# Redesigning a nanobody against a bacterial PilT domain protein, one substitution at a time

The target is a PilT protein domain protein from Bacteria, and the binder is a nanobody; residues are numbered sequentially along each chain.

Target sequence: MNEKTPAIFLDTDVILDLLLKREPHFISARTLFARIETGQIQGFTSALVLWNIYYLVEKYASRKIARARVAKLRILLSILPVDDRIIEQALQSDIKDFEDAVQLFAARSQGIQTLITRNKKDYPKAEIQVMTPREFLETLYSAG

Starting nanobody sequence: EVQLVESGGGLVQAGGSLRLSCVASGIISEFSLMAWYRQPPGNERDWVATILGDETDYADSVKGRFTVSRDNAKNTLYLQMNSLEPEDTATYYCWDDKRQIWGQGTLVTVSS

Backbone model:
Amino acid sequence: MNEKTPAIFLDTDVILDLLLKREPHFISARTLFARIETGQIQGFTSALVLWNIYYLVEKYASRKIARARVAKLRILLSILPVDDRIIEQALQSDIKDFEDAVQLFAARSQGIQTLITRNKKDYPKAEIQVMTPREFLETLYSAG
Amino acid sequence: EVQLVESGGGLVQAGGSLRLSCVASGIISEFSLMAWYRQPPGNERDWVATILGDETDYADSVKGRFTVSRDNAKNTLYLQMNSLEPEDTATYYCWDDKRQIWGQGTLVTVSS
Repeated sequence: MNEKTPAIFLDTDVILDLLLKREPHFISARTLFARIETGQIQGFTSALVLWNIYYLVEKYASRKIARARVAKLRILLSILPVDDRIIEQALQSDIKDFEDAVQLFAARSQGIQTLITRNKKDYPKAEIQVMTPREFLETLYSAG
Repeated sequence: EVQLVESGGGLVQAGGSLRLSCVASGIISEFSLMAWYRQPPGNERDWVATILGDETDYADSVKGRFTVSRDNAKNTLYLQMNSLEPEDTATYYCWDDKRQIWGQGTLVTVSS
């Protein structure tokens, strides 16, 4: 059976919850990534997210750990392109944090319909589904 | 208001087995993300196992020795612990992710 695998975009905080074991968010992030590892969910992010993760993990842990984490993430996740059009859209949006705006428009530019975040309020008027990891997992099992 | 109550803890020799239970006072959905955590003496609470529907996940330290399962008819979550080691000594807690609630904990002591 060749059913289409659910596709999601992961923001920086969700990835950090996994990498840094940030409770109480860790187990929902871990569960989501377990599905990505097995191919049940197709996970996406952008180069800007990976850069930010590198920066934050280096700041709070070490360069060695940051390099190892980013190397593993780029194998596991599909990295979406970010071009001038995405930057223009981000600058014109109502989204307060510029990185968040870039993340949203990178996801939309590739037809990703679901963005996963801890803070849905960071993405006003996103025009795609914005969900927490727990909410997304519930939709997978409630529908089934 | 739903409450979680763990039981089944006790003193056991290394190599032994125990089965922990976590009974909910209300209905546990088979689609709820449920977990076991443990807190060794003098240490932080640490993740042990997760169950969501039929799918389970385990911390590396317990994989192959512990099994999490659910009986929805009894609103009960189980943790079967085999080949117990002194390092497994901890208070074990049940977690309901949707409701964001902990149980009271049950103490497991593994003697050498």

Everything said here about structures and binding was inferred by computation; none of it was observed in an experiment.

## 1. p.Glu55Thr

The first parent was the starting nanobody. Its Glu55, in CDR2, lay against the target's Arg35 and formed a salt bridge with it. The substitution put a short, uncharged threonine there.

The mutant ranked about level with the parent, which was kept. Thr55 only grazed Arg35, and the salt bridge was gone. Since losing it cost so little, the charge pair was probably not worth much in this model.

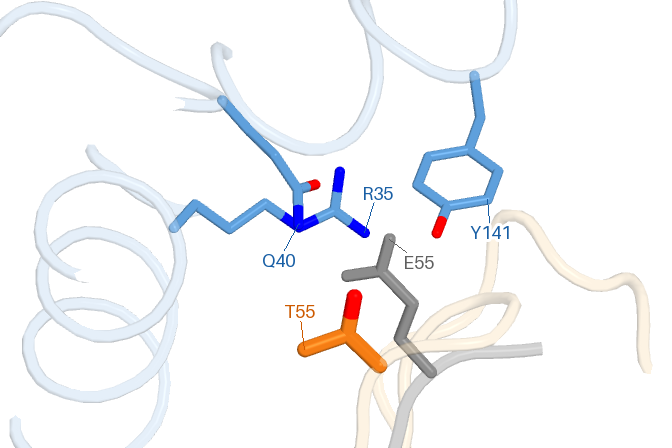
Close-up of p.Glu55Thr, with the old side chain in gray, the new one in orange and the target's Arg35, Gln40 and Tyr141 in blue. In every panel, a dashed line is a polar contact in that particular model; a bond that most other predictions lack is treated as absent in the text.

## 2. p.Trp95Val + p.Gln100Arg

Both substitutions fell in CDR3. In the parent, Trp95 sat against the target's Ile27, while Gln100 made slight contact with Pro24 and Arg134. The mutant swapped the large aromatic for a small aliphatic and the neutral amide for a positive charge.

It ranked far lower, and the parent stayed. The model could not place this mutant reliably, so there were no new contacts to read. Valine offers less surface to Ile27, and Arg100 would bring a positive charge near Arg134. Either could have hurt, and the pair cannot be separated.

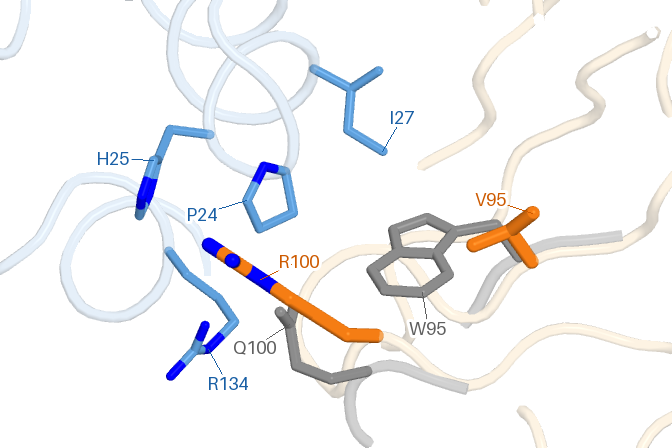
Close-up of p.Trp95Val + p.Gln100Arg laid onto the parent's pose, with the target's Pro24, His25, Ile27 and Arg134.

## 3. p.Leu33Tyr

Leu33, in CDR1, packed against three target residues: Ile27, Ser28 and Thr31. The substitution replaced it with tyrosine, which is larger, aromatic and carries a hydroxyl.

By the model, this mutant was much less likely to bind, and the parent was retained. No dependable arrangement of the complex emerged. A plausible reason is size: a bulky ring may not fit where leucine had been enclosed by three neighbors.

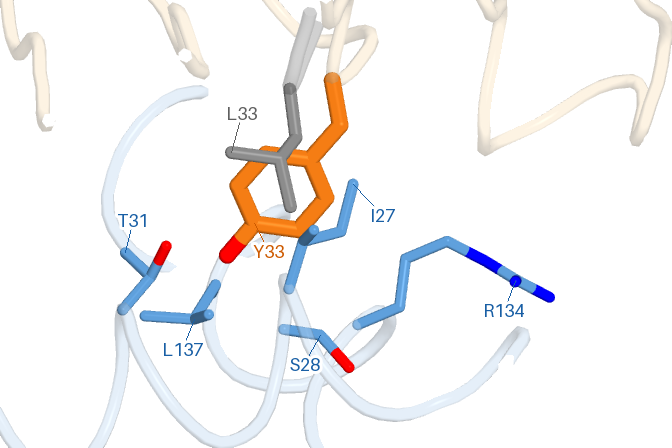
Close-up of p.Leu33Tyr, with the target's Ile27, Ser28, Thr31, Arg134 and Leu137.

## 4. p.Asp57Leu

Asp57, in CDR2, formed a salt bridge with the target's Arg30. Leucine is of similar modest size but cannot pair with a charge.

The predicted effect was close to neutral, so the parent did not change. Leu57 rested on Arg30, Thr31 and Ala34, although the binder's Trp47 lost its own packing on Arg30. The likely reading is a trade, with new nonpolar contact roughly paying for the lost charge pair.

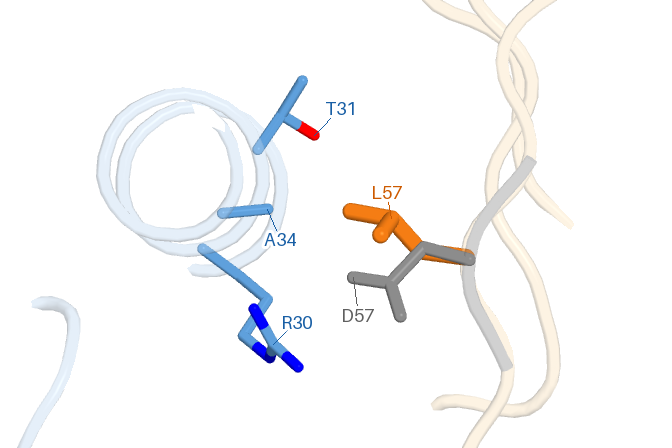
Close-up of p.Asp57Leu, with the target's Arg30, Thr31 and Ala34.

## 5. p.Asp57Phe

The same position was changed again, from the same parent. Asp57 and its salt bridge with the target's Arg30 gave way to phenylalanine, which is also nonpolar but much bulkier than leucine.

This mutant was predicted to bind worse, and the parent held its place. The modelled complex was too uncertain to yield contacts. As leucine had been tolerated here, loss of charge alone is a poor explanation; the size of the aromatic ring is the likelier problem.

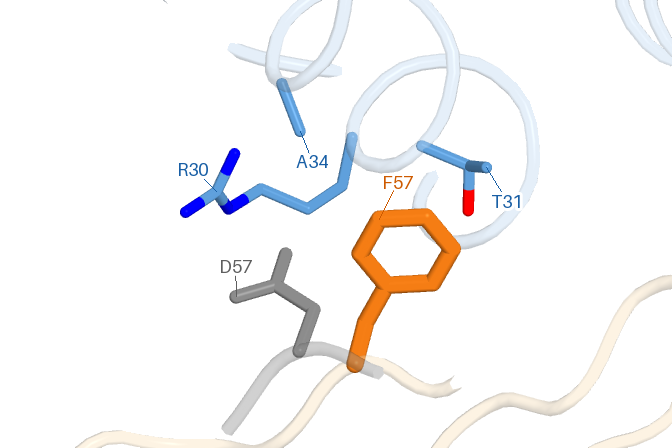
Close-up of p.Asp57Phe, with the target's Arg30, Thr31 and Ala34.

## 6. p.Phe31Pro + p.Glu55Leu

Phe31, in CDR1, packed on the target's Tyr141. Glu55, in CDR2, held its salt bridge with Arg35. The mutant placed a compact proline at the first position and a nonpolar leucine at the second.

It ranked higher than the parent, and both substitutions were carried forward. Pro31 still packed on Tyr141, and Leu55 still lay along Arg35, now without a charge pair. Elsewhere, the binder's Ala35 met Ile27 and Gln100 met Pro24. Leucine may gain from nonpolar contact with the long arginine side chain, but the two substitutions were not tested apart, so neither can claim the gain.

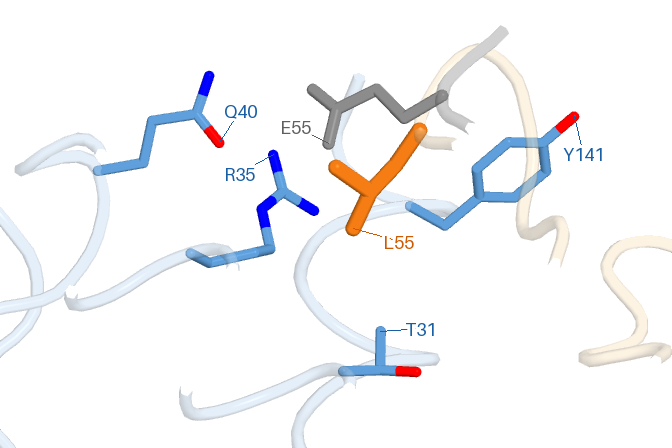
Close-up of p.Glu55Leu, with the target's Thr31, Arg35, Gln40 and Tyr141.

## 7. p.Leu55Met

The new parent's Leu55 packed on the target's Arg35. Methionine is also nonpolar, but longer and more flexible.

The mutant and the parent were nearly indistinguishable in rank, and the parent was kept. Met55 covered Arg35 and reached Thr31 as well. Against that, the binder's Asp46 lost a salt bridge with Lys21, and Gln100 lost its packing on Pro24. The two nonpolar side chains seem interchangeable here, probably because both can lie against the arginine.

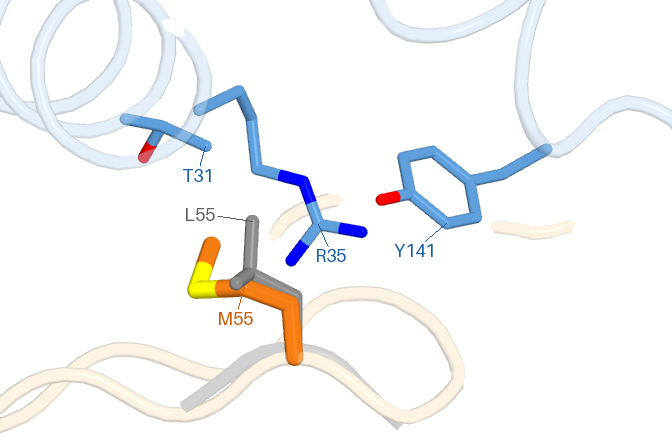
Close-up of p.Leu55Met, with the target's Thr31, Arg35 and Tyr141.

## 8. p.Asp97Gly

Asp97, in CDR3, packed on the target's Ile27 and Arg134 and formed a salt bridge with Arg134. Glycine removed the side chain altogether.

The predicted effect was strongly negative, and the parent was unchanged. The model no longer settled on a trustworthy pose. The simplest inference is that the negative charge facing Arg134 matters, though glycine also makes a loop more flexible, which could have contributed.

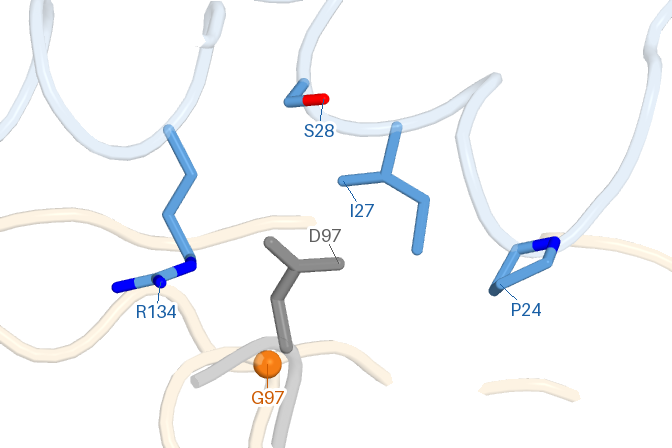
Close-up of p.Asp97Gly, with the target's Pro24, Ile27, Ser28 and Arg134.

## 9. p.Leu52Ile + p.Lys98Arg

Leu52, in CDR2, packed on the target's Leu137 and Tyr141. Lys98, in CDR3, made only light contact with Arg134 and Glu138. Both substitutions were conservative: one aliphatic for another, one positive charge for another.

The mutant was more likely to bind, by the model, and became the new parent with both substitutions. Ile52 kept both of leucine's contacts, while Arg98 formed a salt bridge with Glu138. Three contacts elsewhere disappeared, including the one between Asp46 and Lys21. The new charge pair is an attractive explanation, but isoleucine's share is unknown.

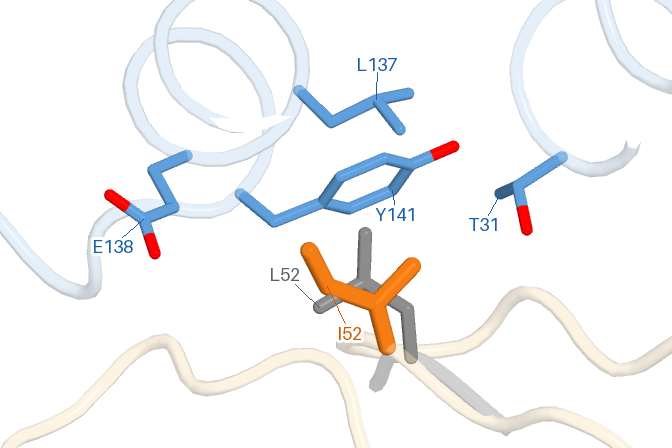
Close-up of p.Leu52Ile, with the target's Thr31, Leu137, Glu138 and Tyr141.

## 10. p.Asp57Glu

Asp57 was tested once more, now in the improved parent, where it both packed on the target's Arg30 and formed a salt bridge with it. Glutamate keeps the negative charge on a slightly longer side chain.

It ranked lower, and the parent remained. Oddly, Glu57 formed salt bridges with both Arg30 and Arg35, and the binder's Trp95 and Arg98 gained packing. Asp97, however, lost its contact with Ile27. The contacts do not clearly explain the drop; the extra length may simply fit less well.

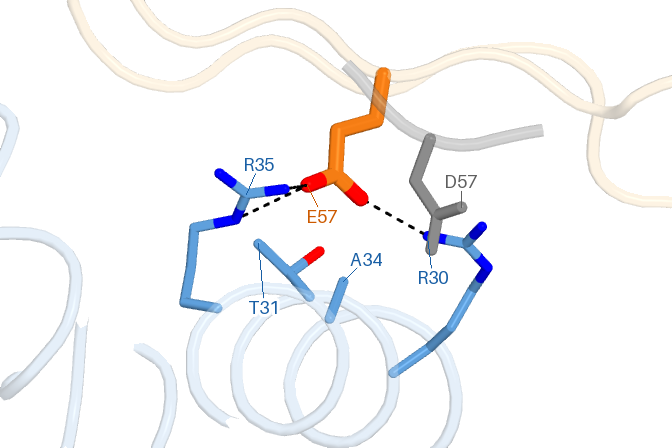
Close-up of p.Asp57Glu, with the target's Arg30, Thr31, Ala34 and Arg35.

## 11. p.Pro31Ser

Pro31, which had entered CDR1 in an earlier mutant, packed on the target's Tyr141 and Ser142. The substitution made it serine, which is small and polar.

This mutant was predicted to bind better, and Ser31 was carried forward. It kept Tyr141 and exchanged Ser142 for Glu138, while the binder's Leu55 gained packing on Ala34. As the only substitution made, it earns the credit. A small polar side chain probably suits the polar surroundings of Glu138 and Tyr141.

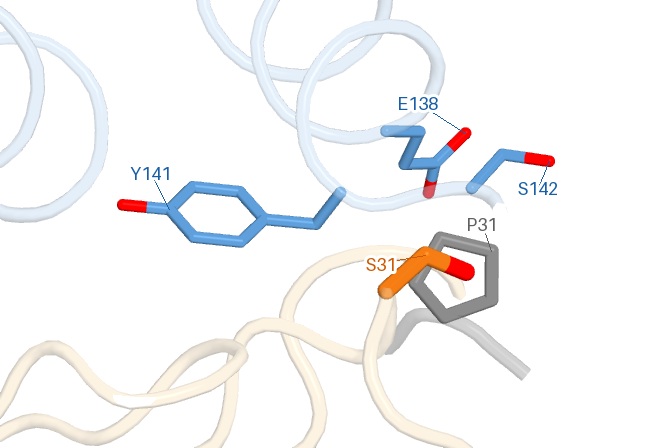
Close-up of p.Pro31Ser, with the target's Glu138, Tyr141 and Ser142.

## 12. p.Ser31Asp + p.Ile52Leu

Ser31, in CDR1, packed on the target's Glu138 and Tyr141. Ile52, in CDR2, packed on Leu137 and Tyr141. The mutant gave position 31 a negative charge and returned position 52 to its original leucine.

It ranked far lower, leaving the parent in place. Asp31 kept Tyr141 but lost Glu138, and Leu52 kept Tyr141 but lost Leu137. New packing by Ala35 and Thr50 on Ile27 did not make up for this. Repulsion between Asp31 and the like-charged Glu138 is a reasonable suspect, although the return to leucine may share the blame.

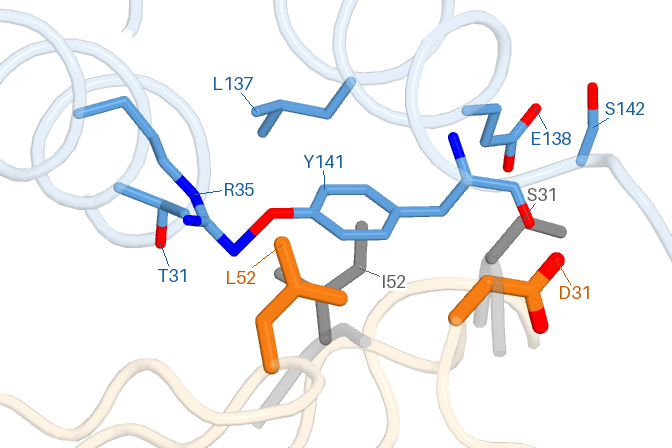
Close-up of p.Ser31Asp + p.Ile52Leu, with the target's Thr31, Arg35, Leu137, Glu138, Tyr141 and Ser142.

## 13. p.Ser31Thr + p.Leu33Met

Both substitutions were in CDR1. Ser31 touched the target's Glu138 and Tyr141, and Leu33 packed on Ile27, Ser28 and Thr31. Threonine adds a methyl group to serine; methionine is longer and more flexible than leucine.

The model judged the mutant less likely to bind, so the parent stood. Thr31 turned from Glu138 to Ser142, while Met33 gave up Thr31 for Leu137. Leu55 also lost its packing on Ala34. Small changes in size and shape may matter in this crowded area, but which of the two did the harm is unresolved.

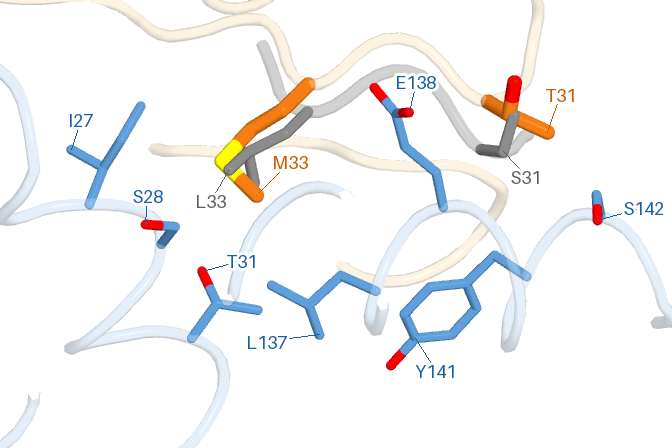
Close-up of p.Ser31Thr + p.Leu33Met, with the target's Ile27, Ser28, Thr31, Leu137, Glu138, Tyr141 and Ser142.

## 14. p.Leu33Ile

Here Leu33 was changed alone, from the same parent, in which it packed on the target's Ile27, Ser28 and Thr31. Isoleucine has the same size and greasiness, but branches differently.

There was no meaningful shift in rank, and the parent was kept. Ile33 held all three contacts, and the binder's Ala35 and Thr50 picked up packing on Ile27. A nonpolar side chain of equal bulk apparently fills the space equally well.

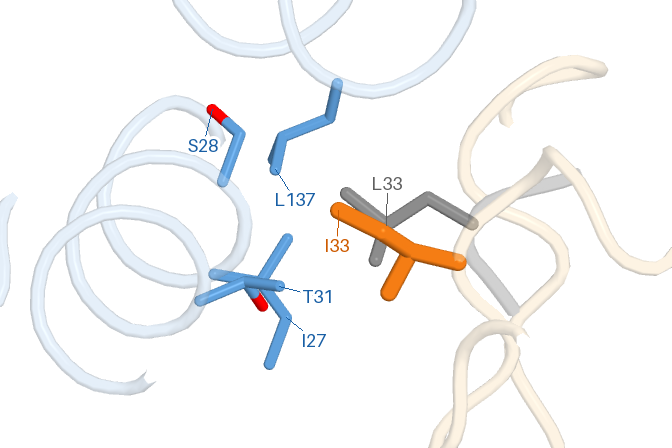
Close-up of p.Leu33Ile, with the target's Ile27, Ser28, Thr31 and Leu137.

## 15. p.Leu33Val + p.Gly53Pro

Leu33 again started with its contacts to the target's Ile27, Ser28 and Thr31. Gly53, in CDR2, lightly brushed Tyr141. The mutant shortened the first side chain and put a rigid proline at the second position.

Its rank fell far below the parent's, which was retained. Val33 held only Ile27, while Pro53 packed on Tyr141 and Asp97 gained a hydrogen bond to Ser28. Valine's smaller size would account for the lost contacts. Proline may also have constrained the loop unfavorably, so the cause stays open.

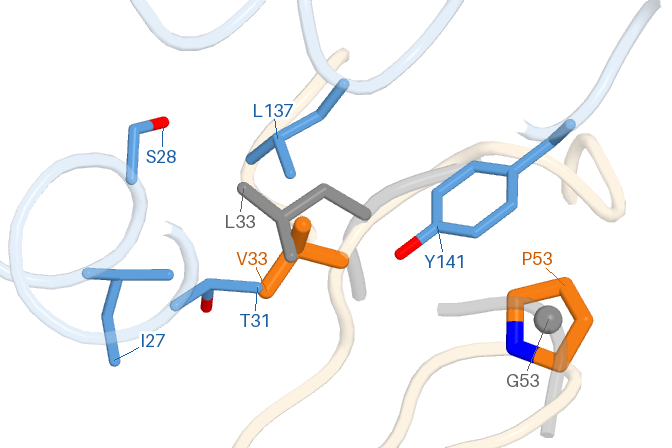
Close-up of p.Leu33Val + p.Gly53Pro, with the target's Ile27, Ser28, Thr31, Leu137 and Tyr141.

## 16. p.Thr50Pro

Thr50, in CDR2, had only marginal contact with the target's Ile27 and Thr31. Proline took its place, trading a polar hydroxyl for a compact, nonpolar ring.

The predicted effect was positive, and Pro50 was carried forward. It packed on Ile27, as did the neighboring Ala35, and Asp57 gained contact with Ala34. Leu55 lost Ala34 and Asp97 lost Ile27, so the change was not all gain. Better nonpolar contact with Ile27 is the likeliest benefit.

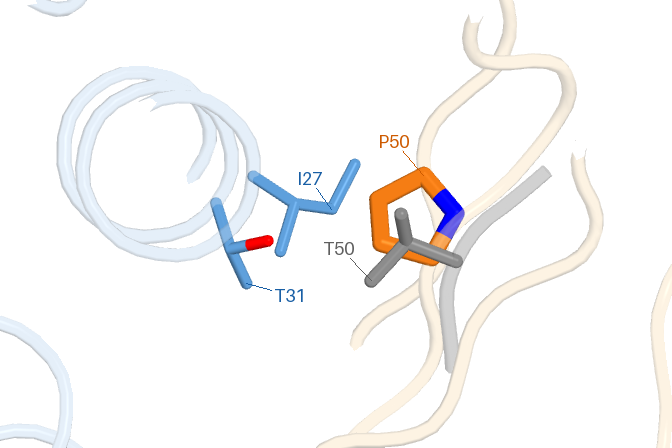
Close-up of p.Thr50Pro, with the target's Ile27 and Thr31.

## 17. p.Gln100Asn

Gln100, in CDR3, lightly touched the target's Pro24 and Arg134. Asparagine carries the same amide on a shorter side chain.

The mutant ranked lower, and the parent was not replaced. Asn100 still brushed Pro24 but no longer met Arg134. Trp95 gained packing on Pro24, while Asp54 lost a salt bridge with Arg35 and Leu55 lost Thr31. The shorter reach may explain the missing Arg134 contact; why CDR2 also shifted is unclear.

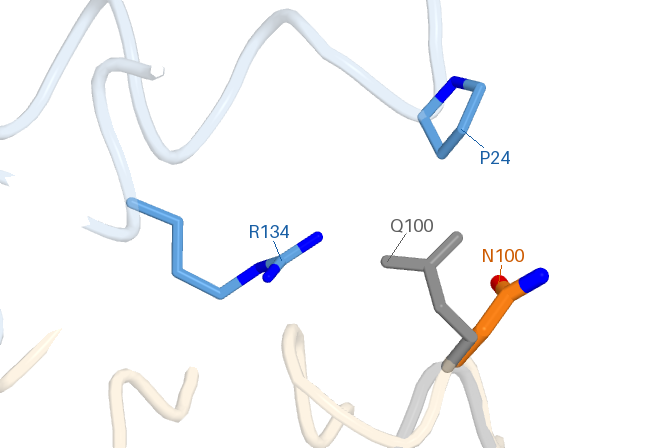
Close-up of p.Gln100Asn, with the target's Pro24 and Arg134.

## The best design

The overall best was the parent from p.Thr50Pro. Relative to the start it carried p.Phe31Ser, p.Thr50Pro, p.Glu55Leu, p.Leu52Ile and p.Lys98Arg, and it ranked far higher, with a confidently modelled interface.

Final nanobody sequence: EVQLVESGGGLVQAGGSLRLSCVASGIISESSLMAWYRQPPGNERDWVAPIIGDLTDYADSVKGRFTVSRDNAKNTLYLQMNSLEPEDTATYYCWDDRRQIWGQGTLVTVSS

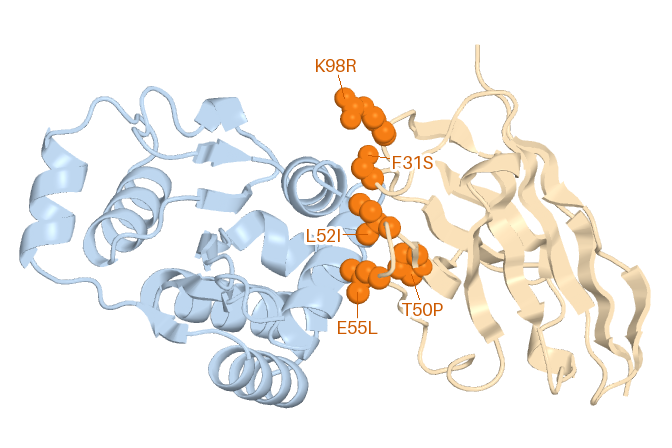
The whole final complex, with the target in pale blue, the binder in pale orange and the side chains that differ from the start as orange spheres.

## What this target wants from a binder

The predictions favor a nonpolar center around the target's Ile27. Binder position 33 needs a leucine or isoleucine; tyrosine failed there, and methionine and valine did poorly in combinations. Proline at position 50 adds to this center, and the never-varied Trp47 and Tyr37 also contact Ile27.

Around it, charge should be matched. Asp97 faces Arg134 and should keep its side chain. Arg98 pairs with Glu138, though its benefit was never isolated. Asp57 pairs with Arg30: leucine was an even trade, but phenylalanine and the longer glutamate were worse. A charge pair is not always essential, since position 55 lost one to threonine at no clear cost, and leucine or methionine served equally well there later.

Near Tyr141, the predictions favor a small serine at position 31 over proline, and an aliphatic residue at position 52. Aspartate at 31, close to Glu138, is best avoided, though it was tested only alongside another substitution. In CDR3, Gln100 is better left alone, and Trp95 is safest kept, with the caution that it was changed only together with Gln100.